# Nanobody variants against a bacterial ArsR family transcriptional regulator

Target sequence: MNSFADHMAEHRRLKMLHVLLSSNGYTTNTHALNGMTARLGYPVEMDRTRTDVAWLAEQGLVAVEDVAGLQIVTLTERGQDAANGLAQVPGVARPRAGEV

Starting nanobody (VHH) sequence: QLQLVESGGGLVQAGGSLRLSCTASGSFLYYGWFRQGPGKEREFVAYINTLTGITYYADSVKGRFTISRDNAKNTLYLQMNSLKSEDTAVYYCAADDSRSSEETDVWGKGTRVTVSS

Predicted starting complex, target first:
């Protein structure tokens, strides 16, 4: 990993997992996920959020469901472990000690 | 047009301290330091998120290095304390503002830090 943009993507993805971890049922839609992640310091366009969600799903960290044309994103158990620093996933930053 | 200029590198004894500076010609969301040691790949050292003020450090430097920014001077700093020979590297200032799918990384030319035993 040689670019700063790649490094920032790793931190953005961790923050997305943290948003899901703090959501009821570990679930939210992609628009809410984009907005909450932006407020936490990682604003990106919706296309980038959709790309990140697809990537996280490929890694088994989230599950995605289409409900009435809305993408619903839910943490998996492995996603919960990554968010809490109990699993190390290349492409997702490790949380700092005590960060959740 | 956008430029990052590092300064402050030099020779220092192990256990010593050094402060690196990086002056930016524009404003970015994220600023960071990377380094490349002899025969090694470039590695992350620290970053600061200007929207939140949150800092993050590589494990190898945590507790010894401090990243900070002076908004008035548009200058990024890396305070390096308790230096070890393993900290010998060319240190690069970097900035990023990637909000879209296109990369917008800007890199300085680097400043050399040599830590002697």
């Amino acid at each position: 990993m040689n670019s700063f943009a790649d490094h920032m993507a790793e931190h953005r993805r961790l923050k997305m997992l943290h948003v899901l971890l703090s959501s009821n049922g570990y679930t939210t839609n992609t628009h809410a996920l984009n907005g909450m992640t932006a407020r936490l310091g990682y604003p990106v366009e919706m296309d980038r959020t959709r790309t990140d969600v697809a990537w996280l799903a490929e890694q088994g960290l989230v599950a995605v469901e289409d409900v009435a044309g809305l993408q619903i994103v839910t943490l998996t158990e492995r996603g919960q472990d990554a968010a809490n620093g109990l699993a190390q996933v290349p492409g997702v930053a490790r949380p700092r000690a005590g960060e959740v | 047009q956008l430029q990052l200029v590092e300064s402050g590198g030099g020779l220092v004894q192990a256990g010593g301290s050094l402060r690196l500076s990086c002056t930016a010609s524009g404003s970015f969301l994220y600023y960071g330091w990377f380094r490349q040691g002899p025969g090694k790949e470039r590695e992350f050292v620290a970053y600061i998120n200007t929207l939140t003020g949150i800092t993050y450090y590589a494990d190898s430097v945590k507790g010894r290095f401090t990243i900070s920014r002076d908004n008035a001077k548009n200058t990024l700093y890396l305070q390096m304390n308790s230096l070890k020979s393993e900290d010998t590297a060319v240190y690069y200032c970097a900035a990023d503002d990637s909000r879209s799918s296109e990369e917008t990384d800007v890199w300085g030319k680097g400043t050399r830090v040599t830590v002697s035993s």

The site on this ArsR family regulator has three parts: an N-terminal helix bearing Phe4, Ala5, His7, Met8 and His11; a loop from Gly41 to Glu45, with helical Arg48 nearby; and a C-terminal loop bearing Arg94, Arg96 and Glu99. Residues are numbered sequentially along each chain, not by an antibody scheme. All structures and outcomes come from computation, and none from experiment.

## The Phe4 patch and its flanking loops

The binder variant p.Tyr30Pro + p.Leu51Tyr scores far below the starting design. Before the swaps, binder Tyr30 lies against target Phe4 and Met8 and hydrogen-bonds to the Gly41 backbone, while binder Leu51 covers target Gly41 and Pro43. The variant cannot be placed reliably, so its contacts are unknown. Proline removes the aromatic ring and constrains the backbone, and tyrosine may be too bulky at position 51; either could be responsible.

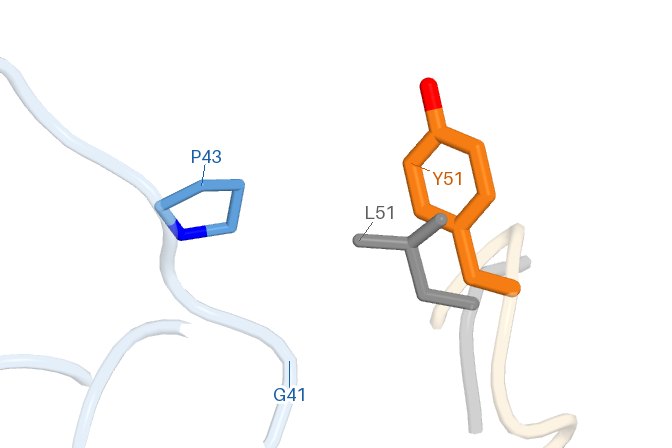
The p.Leu51Tyr swap is overlaid on the earlier design's pose beside target Gly41 and Pro43, with the old side chain gray, the new one orange and target residues blue. Only one of the repeated predictions is pictured each time, with dashes for its possible hydrogen bonds; the discussion ignores those that don't recur across predictions.

With p.Tyr56Phe + p.Arg99Ala, the nanobody is much less likely to bind, by the model. Binder Tyr56 originally rests on target His11 and Arg96 and hydrogen-bonds to the Arg94 backbone. Binder Arg99 meets target Pro43 and pairs backbone to backbone with Glu45. Phenylalanine lacks the hydroxyl and alanine offers little packing surface, but without a dependable structure neither loss can be singled out.

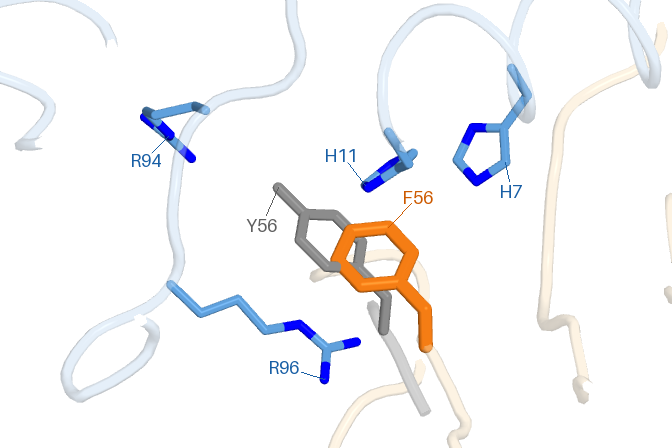
The p.Tyr56Phe swap is shown with target His7, His11, Arg94 and Arg96.

The variant p.Thr55Val + p.Ser98Arg is a poorer predicted binder than the start. In the starting complex, the backbone of binder Thr55 hydrogen-bonds to target Arg96, and binder Ser98 just grazes target Ala5 and Val44. The new arrangement is uncertain. Valine could in principle keep a backbone bond, whereas a long, positive arginine may fit badly near target Arg48.

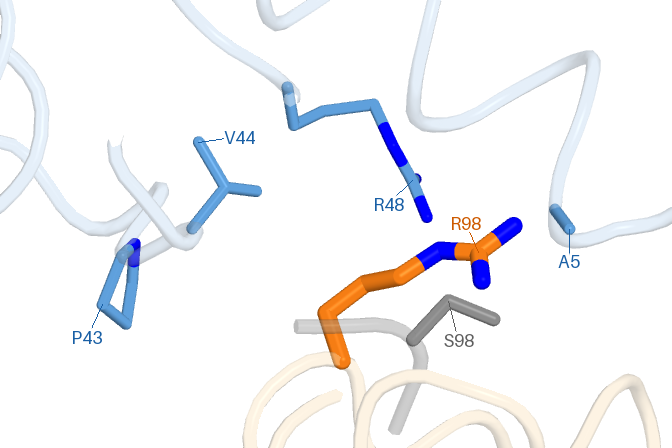
The p.Ser98Arg swap appears among target Ala5, Pro43, Val44 and Arg48.

Combining p.Tyr30Ala + p.Ser100Asn gives a design that scores below the start. Alanine removes the ring that covers target Phe4 and Met8, a plausible cost on so hydrophobic a patch. Binder Ser100 bonds to target Arg48 through its backbone, so asparagine might act indirectly, through loop shape. No trustworthy complex is available to check either idea.

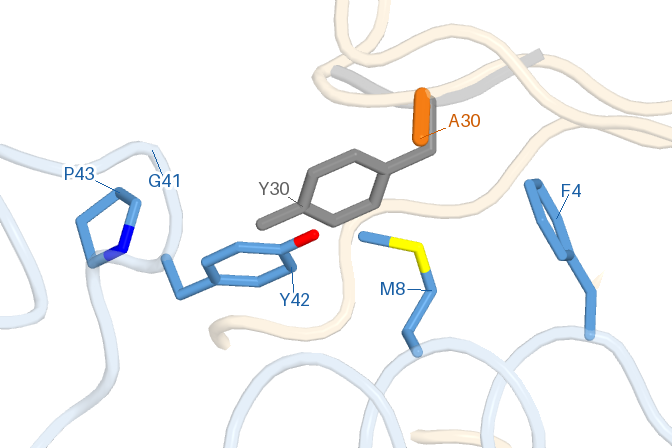
The p.Tyr30Ala swap is drawn with target Phe4, Met8, Gly41, Tyr42 and Pro43.

The pair p.Tyr30Arg + p.Ser98Gln makes a far poorer predicted binder. Its position on the target is unresolved, but in the original geometry arginine would bring a charge to target Phe4 and Met8, which probably suits them less than a ring. Glutamine also adds bulk where binder Ser98 only brushes the surface.

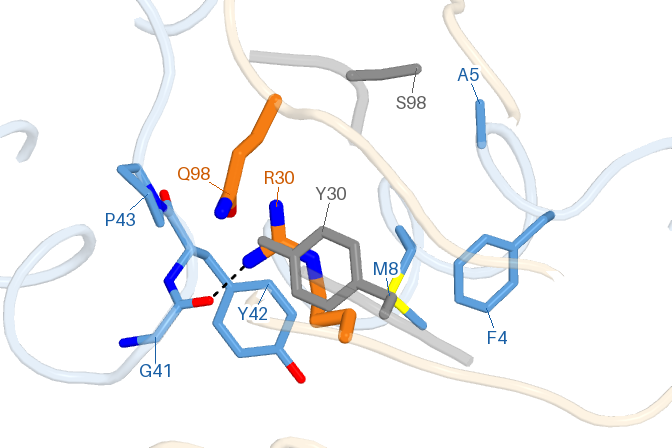
Target Phe4, Ala5, Met8 and Gly41 to Pro43 accompany p.Tyr30Arg + p.Ser98Gln.

The variant p.Ala94Ser + p.Asp105Thr scores far below the start, which remains the best design so far. Both original binder residues contact target Phe4, and binder Asp105 also hydrogen-bonds to the backbone of target Phe4 and Ala5. Aspartate generally suits the exposed amides at the beginning of a helix. The variant finds no clear placement, perhaps because threonine caps the helix poorly or because serine adds polarity beside the ring.

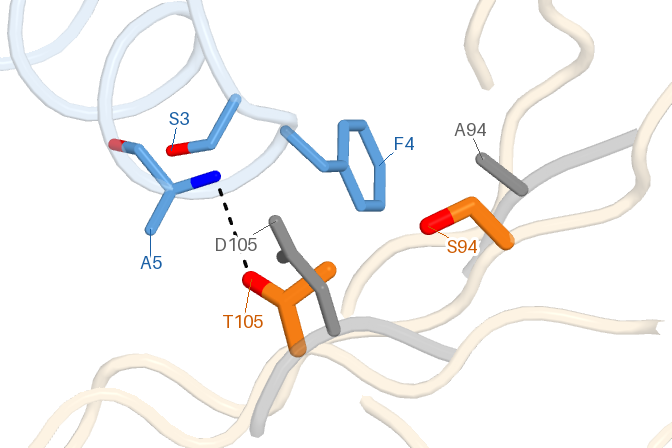
The swaps p.Ala94Ser + p.Asp105Thr are shown beside target Ser3, Phe4 and Ala5.

The variant p.Tyr30Phe + p.Ile54Phe scores above the start and becomes the best design so far. Binder Phe30 gives up the hydrogen bond to target Gly41, keeps Phe4 and Met8, and adds packing against Tyr42. Binder Phe54 lies against target Arg96, which isoleucine scarcely reaches, and binder Tyr47 gains a hydrogen bond to target His11. The ring at position 30 thus appears to matter more than its hydroxyl, although either swap could supply the gain. Both are carried forward.

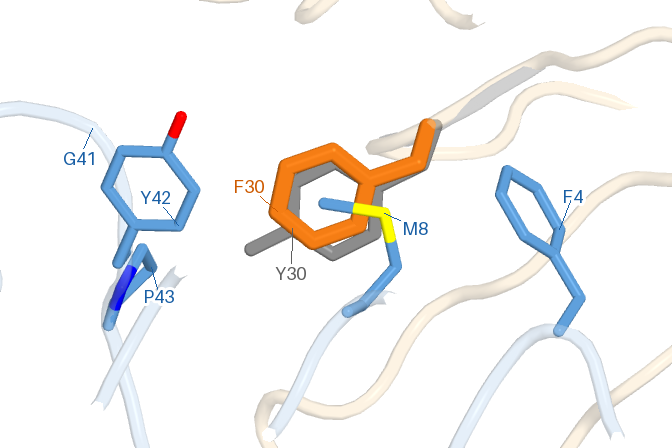
The p.Tyr30Phe swap is seen with target Phe4, Met8, Gly41, Tyr42 and Pro43.

## The Arg96 edge and the Gly41 to Glu45 loop

By the model, p.Phe54Trp + p.Tyr56Arg is much less likely to bind than the best design so far. Both replaced rings rest on target Arg96, and no reliable contacts can be assigned to their replacements. Arginine at binder position 56 would face target Arg94 and Arg96, making charge repulsion a reasonable explanation. The larger tryptophan at position 54 may also contribute.

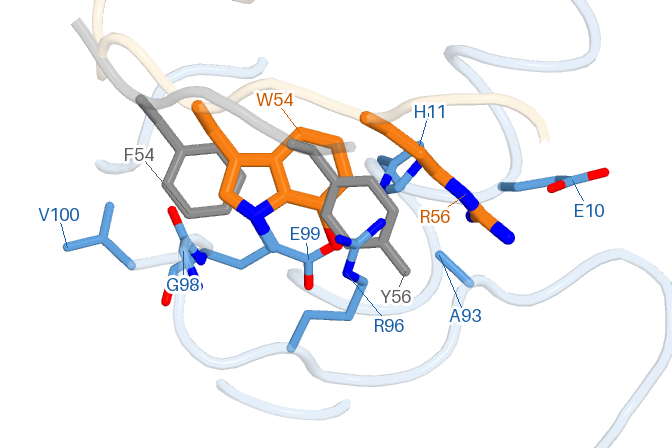
The swaps p.Phe54Trp + p.Tyr56Arg appear with target residues including Glu10, His11, Arg96 and Glu99.

The combination p.Asp96Leu + p.Ser98Pro scores below the best design so far. Binder Leu96 keeps the aspartate's contacts with target Phe4 and Ala5 and reaches Met8, while binder Glu103 gains a salt bridge to target Arg48. Binder Pro98, like the serine, makes only glancing contact. However, binder Leu51 leaves target Gly41 and Pro43, and binder Arg99 loses its backbone bond to target Glu45. Proline may reshape its loop at a cost that outweighs the added contacts.

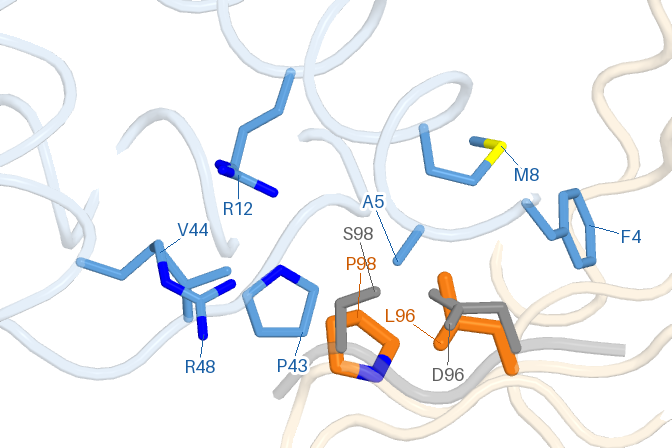
The swaps p.Asp96Leu + p.Ser98Pro are drawn with target Phe4, Ala5, Met8, Arg12, Pro43, Val44 and Arg48.

Introducing p.Thr52Phe + p.Ala95Met yields a far poorer predicted binder. Binder Thr52 only skims target Leu40 and Gly41, as binder Ala95 does target Phe4, and the variant has no credible docked structure. These faint contacts do not explain the drop, though there may be too little room for larger side chains.

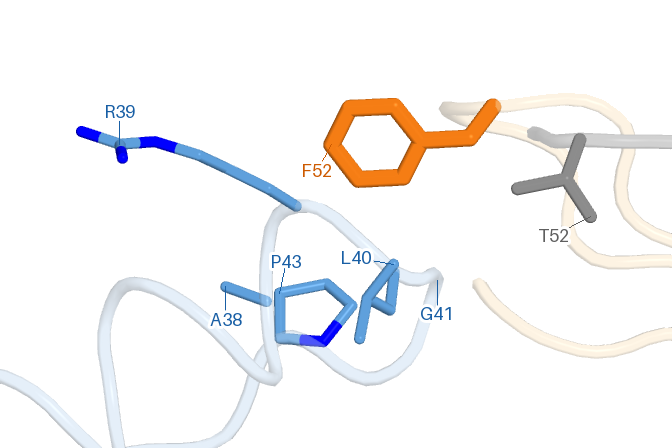
The p.Thr52Phe swap is shown near target Ala38, Arg39, Leu40, Gly41 and Pro43.

The variant p.Phe54Tyr + p.Arg99Glu scores about level with the best design so far and is not carried forward. Binder Tyr54 keeps the packing on target Arg96, extends it to target Glu99 and hydrogen-bonds to both. The binder's new Glu99 retains the arginine's contact with target Pro43 and its backbone bond to Glu45, suggesting that neither needs a positive charge. The extra hydrogen bonds may merely replace bonds to water, or the two swaps may offset each other.

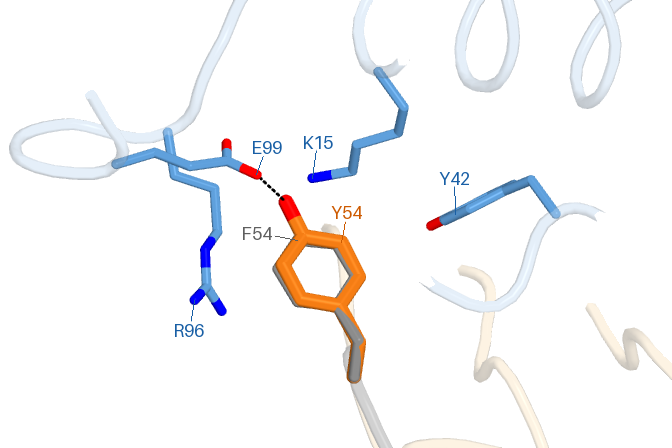
Target Lys15, Tyr42, Arg96 and Glu99 are displayed with p.Phe54Tyr.

With p.Asn49Val + p.Ser100Gly, the design scores far below the best so far. Binder Asn49 hydrogen-bonds to the backbone of target Gly41, which a valine side chain cannot do. Glycine could keep the backbone bond from binder position 100 to target Arg48 but may loosen the loop. Both explanations are tentative because the variant's orientation is uncertain.

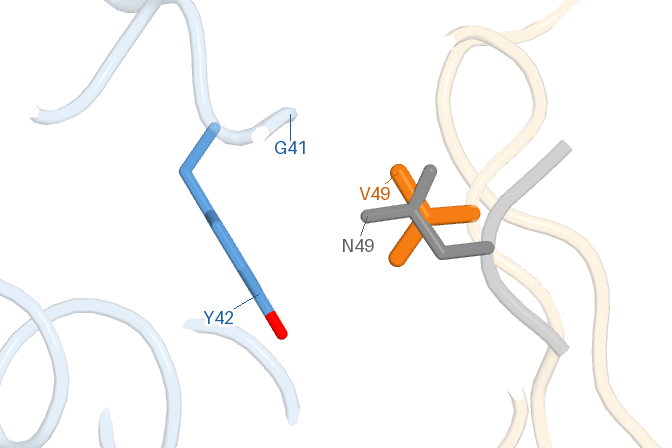
The p.Asn49Val swap is pictured beside target Gly41 and Tyr42.

## The helix from Phe4 to His11 and its borders

The pair p.Tyr31Phe + p.Tyr56Trp gives a better predicted binder, and both swaps join the best design so far. Binder Trp56 lies on target His11 and Arg96, as tyrosine does, but lacks the hydrogen bond to the Arg94 backbone. Binder residue 31 stays at the fringe of target Phe4. Elsewhere, binder Phe34 gains contact with target His7, and binder Phe44 with target Phe4 and Met8. The broader indole, the less polar Phe31 or both may seat the nanobody more closely along the helix.

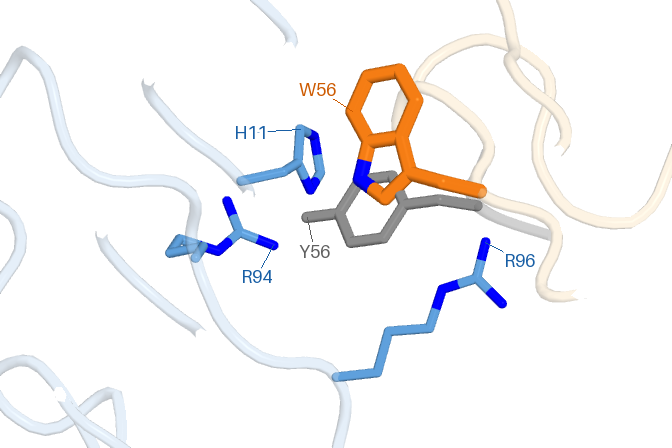
The p.Tyr56Trp swap is shown with target His11, Arg94 and Arg96.

The model makes p.Asp96Tyr + p.Ser98Trp much less likely to bind than this updated design. Binder Asp96 sits against target Phe4 and Ala5, while binder Ser98 lightly touches both the target helix and the Pro43 loop. No convincing complex emerges after the swaps, possibly because two large rings overfill the space between these surfaces.

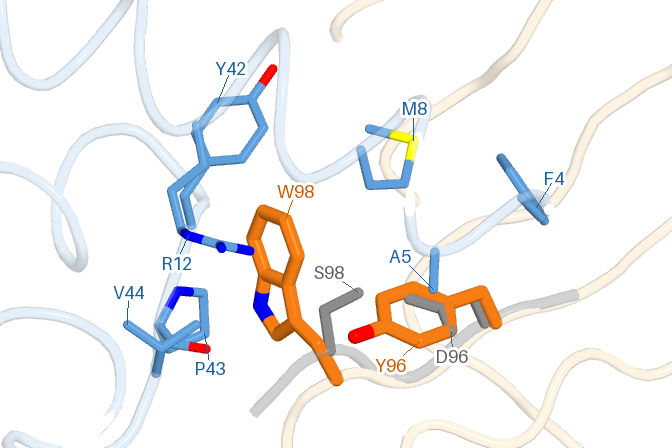
The swaps p.Asp96Tyr + p.Ser98Trp appear among target Phe4, Ala5, Met8, Arg12 and Tyr42 to Val44.

The variant p.Phe31Tyr + p.Asp96Asn scores below the best design so far. Contacts at the swapped positions hardly change: binder Tyr31 grazes target Phe4, and binder Asn96 rests on target Phe4 and Ala5. Binder Tyr47 gains packing on target His7, binder Ser98 a hydrogen bond to the target Pro43 backbone, and binder Glu103 a salt bridge to target Arg48. Yet binder Phe34 and Phe44 lose their recently added helix contacts. Since those contacts arrive and depart with Phe31, that residue may support them indirectly.

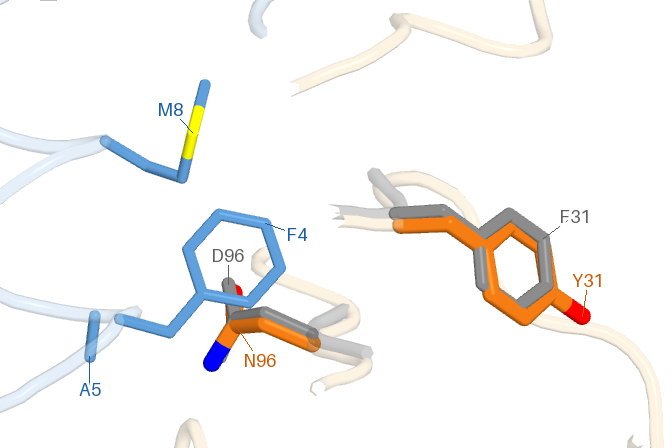
The swaps p.Phe31Tyr + p.Asp96Asn are drawn beside target Phe4, Ala5 and Met8.

The combination p.Asn49Tyr + p.Ser100His is a far poorer predicted binder than the best design so far. The original residues hydrogen-bond to target Gly41 and Arg48, respectively, and their replacements cannot be located with confidence. Tyrosine is probably too long to reproduce the asparagine's bond. Both variants at binder position 49 also alter Ser100, however, so the effects remain entangled.

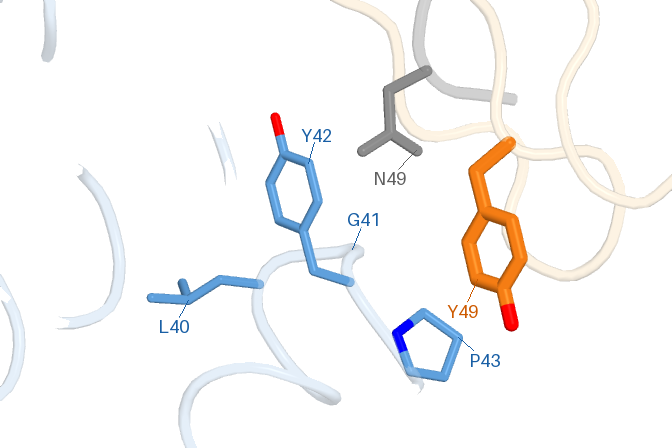
The p.Asn49Tyr swap is seen with target Leu40, Gly41, Tyr42 and Pro43.

With p.Thr55Arg + p.Asp96Asn, the design is more likely to bind, by the model, and both swaps are kept. Binder Arg55 has no persistent target contact, and the backbone bond to target Arg96 now comes from binder Tyr57 instead of Thr55. Binder Asn96 stays on target Phe4 and Ala5, and the links from binder Ser98 to target Pro43 and binder Glu103 to target Arg48 reappear. Binder Arg99 and Ser100 lose their backbone bonds to target Glu45 and Arg48, and binder Asp105 no longer packs against target Ala5.

Because Asn96 also occurs in a lower-scoring variant, its value seems to depend on context. Here Phe31 and the added helix packing are retained, which may explain the difference, although an indirect effect of Arg55 is also possible.

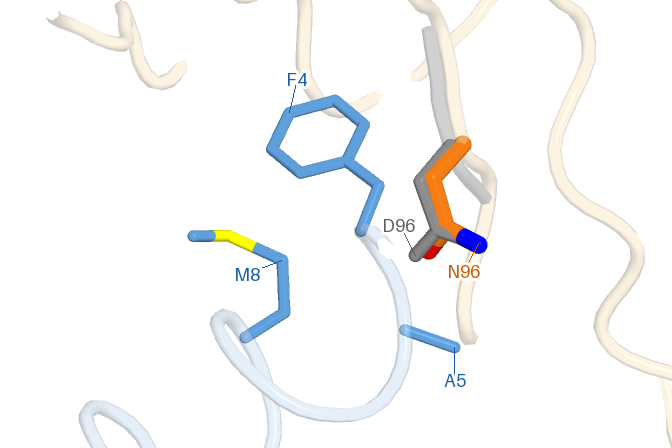
The p.Asp96Asn swap is shown with target Phe4, Ala5 and Met8.

## The whole interface

The best design overall is p.Tyr30Phe + p.Tyr31Phe + p.Ile54Phe + p.Thr55Arg + p.Tyr56Trp + p.Asp96Asn. It scores far above the start, and its interface is predicted with confidence.

Final sequence: QLQLVESGGGLVQAGGSLRLSCTASGSFLFFGWFRQGPGKEREFVAYINTLTGFRWYADSVKGRFTISRDNAKNTLYLQMNSLKSEDTAVYYCAANDSRSSEETDVWGKGTRVTVSS

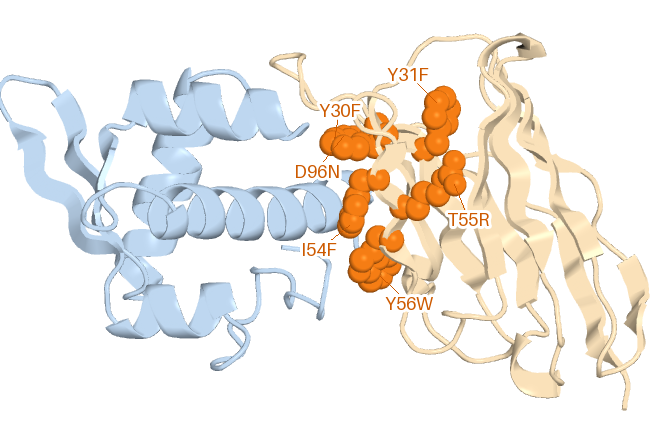
The final complex has the target in pale blue and the binder in pale orange, with side chains that differ from the start as orange spheres.

The predictions favor an aromatic surface over the target's N-terminal helix. Binder Phe30, Phe34, Phe44 and Tyr47 surround target Phe4 and together cover His7, Met8 and His11, possibly supported by binder Phe31. A small Ala94, a compact Asn96 and a backbone-bonding Asp105 complete this face of the binder.

Along the target's Gly41 to Glu45 loop, the favored binder supplies packing from Leu29, Leu51 and Arg99 and hydrogen bonds from the short, polar Asn49 and Ser98, while binder Glu103 pairs with nearby target Arg48. At the C-terminal loop, it offers rings and a negative charge: binder Trp56 against target His11 and Arg96, binder Phe54 against target Glu99, and binder Asp59 bridging target Arg94 and Arg96.

Since every variant carries two swaps, the cautions are inferences. In the binder, the predictions disfavor losing the ring at position 30, placing a positive charge at 56, replacing Asn49 and Ser100 or Ala94 and Asp105, and adding bulk at 51, 52, 95 or 98. Overall, they favor close aromatic packing on the target helix over extra polar contacts gained at its expense.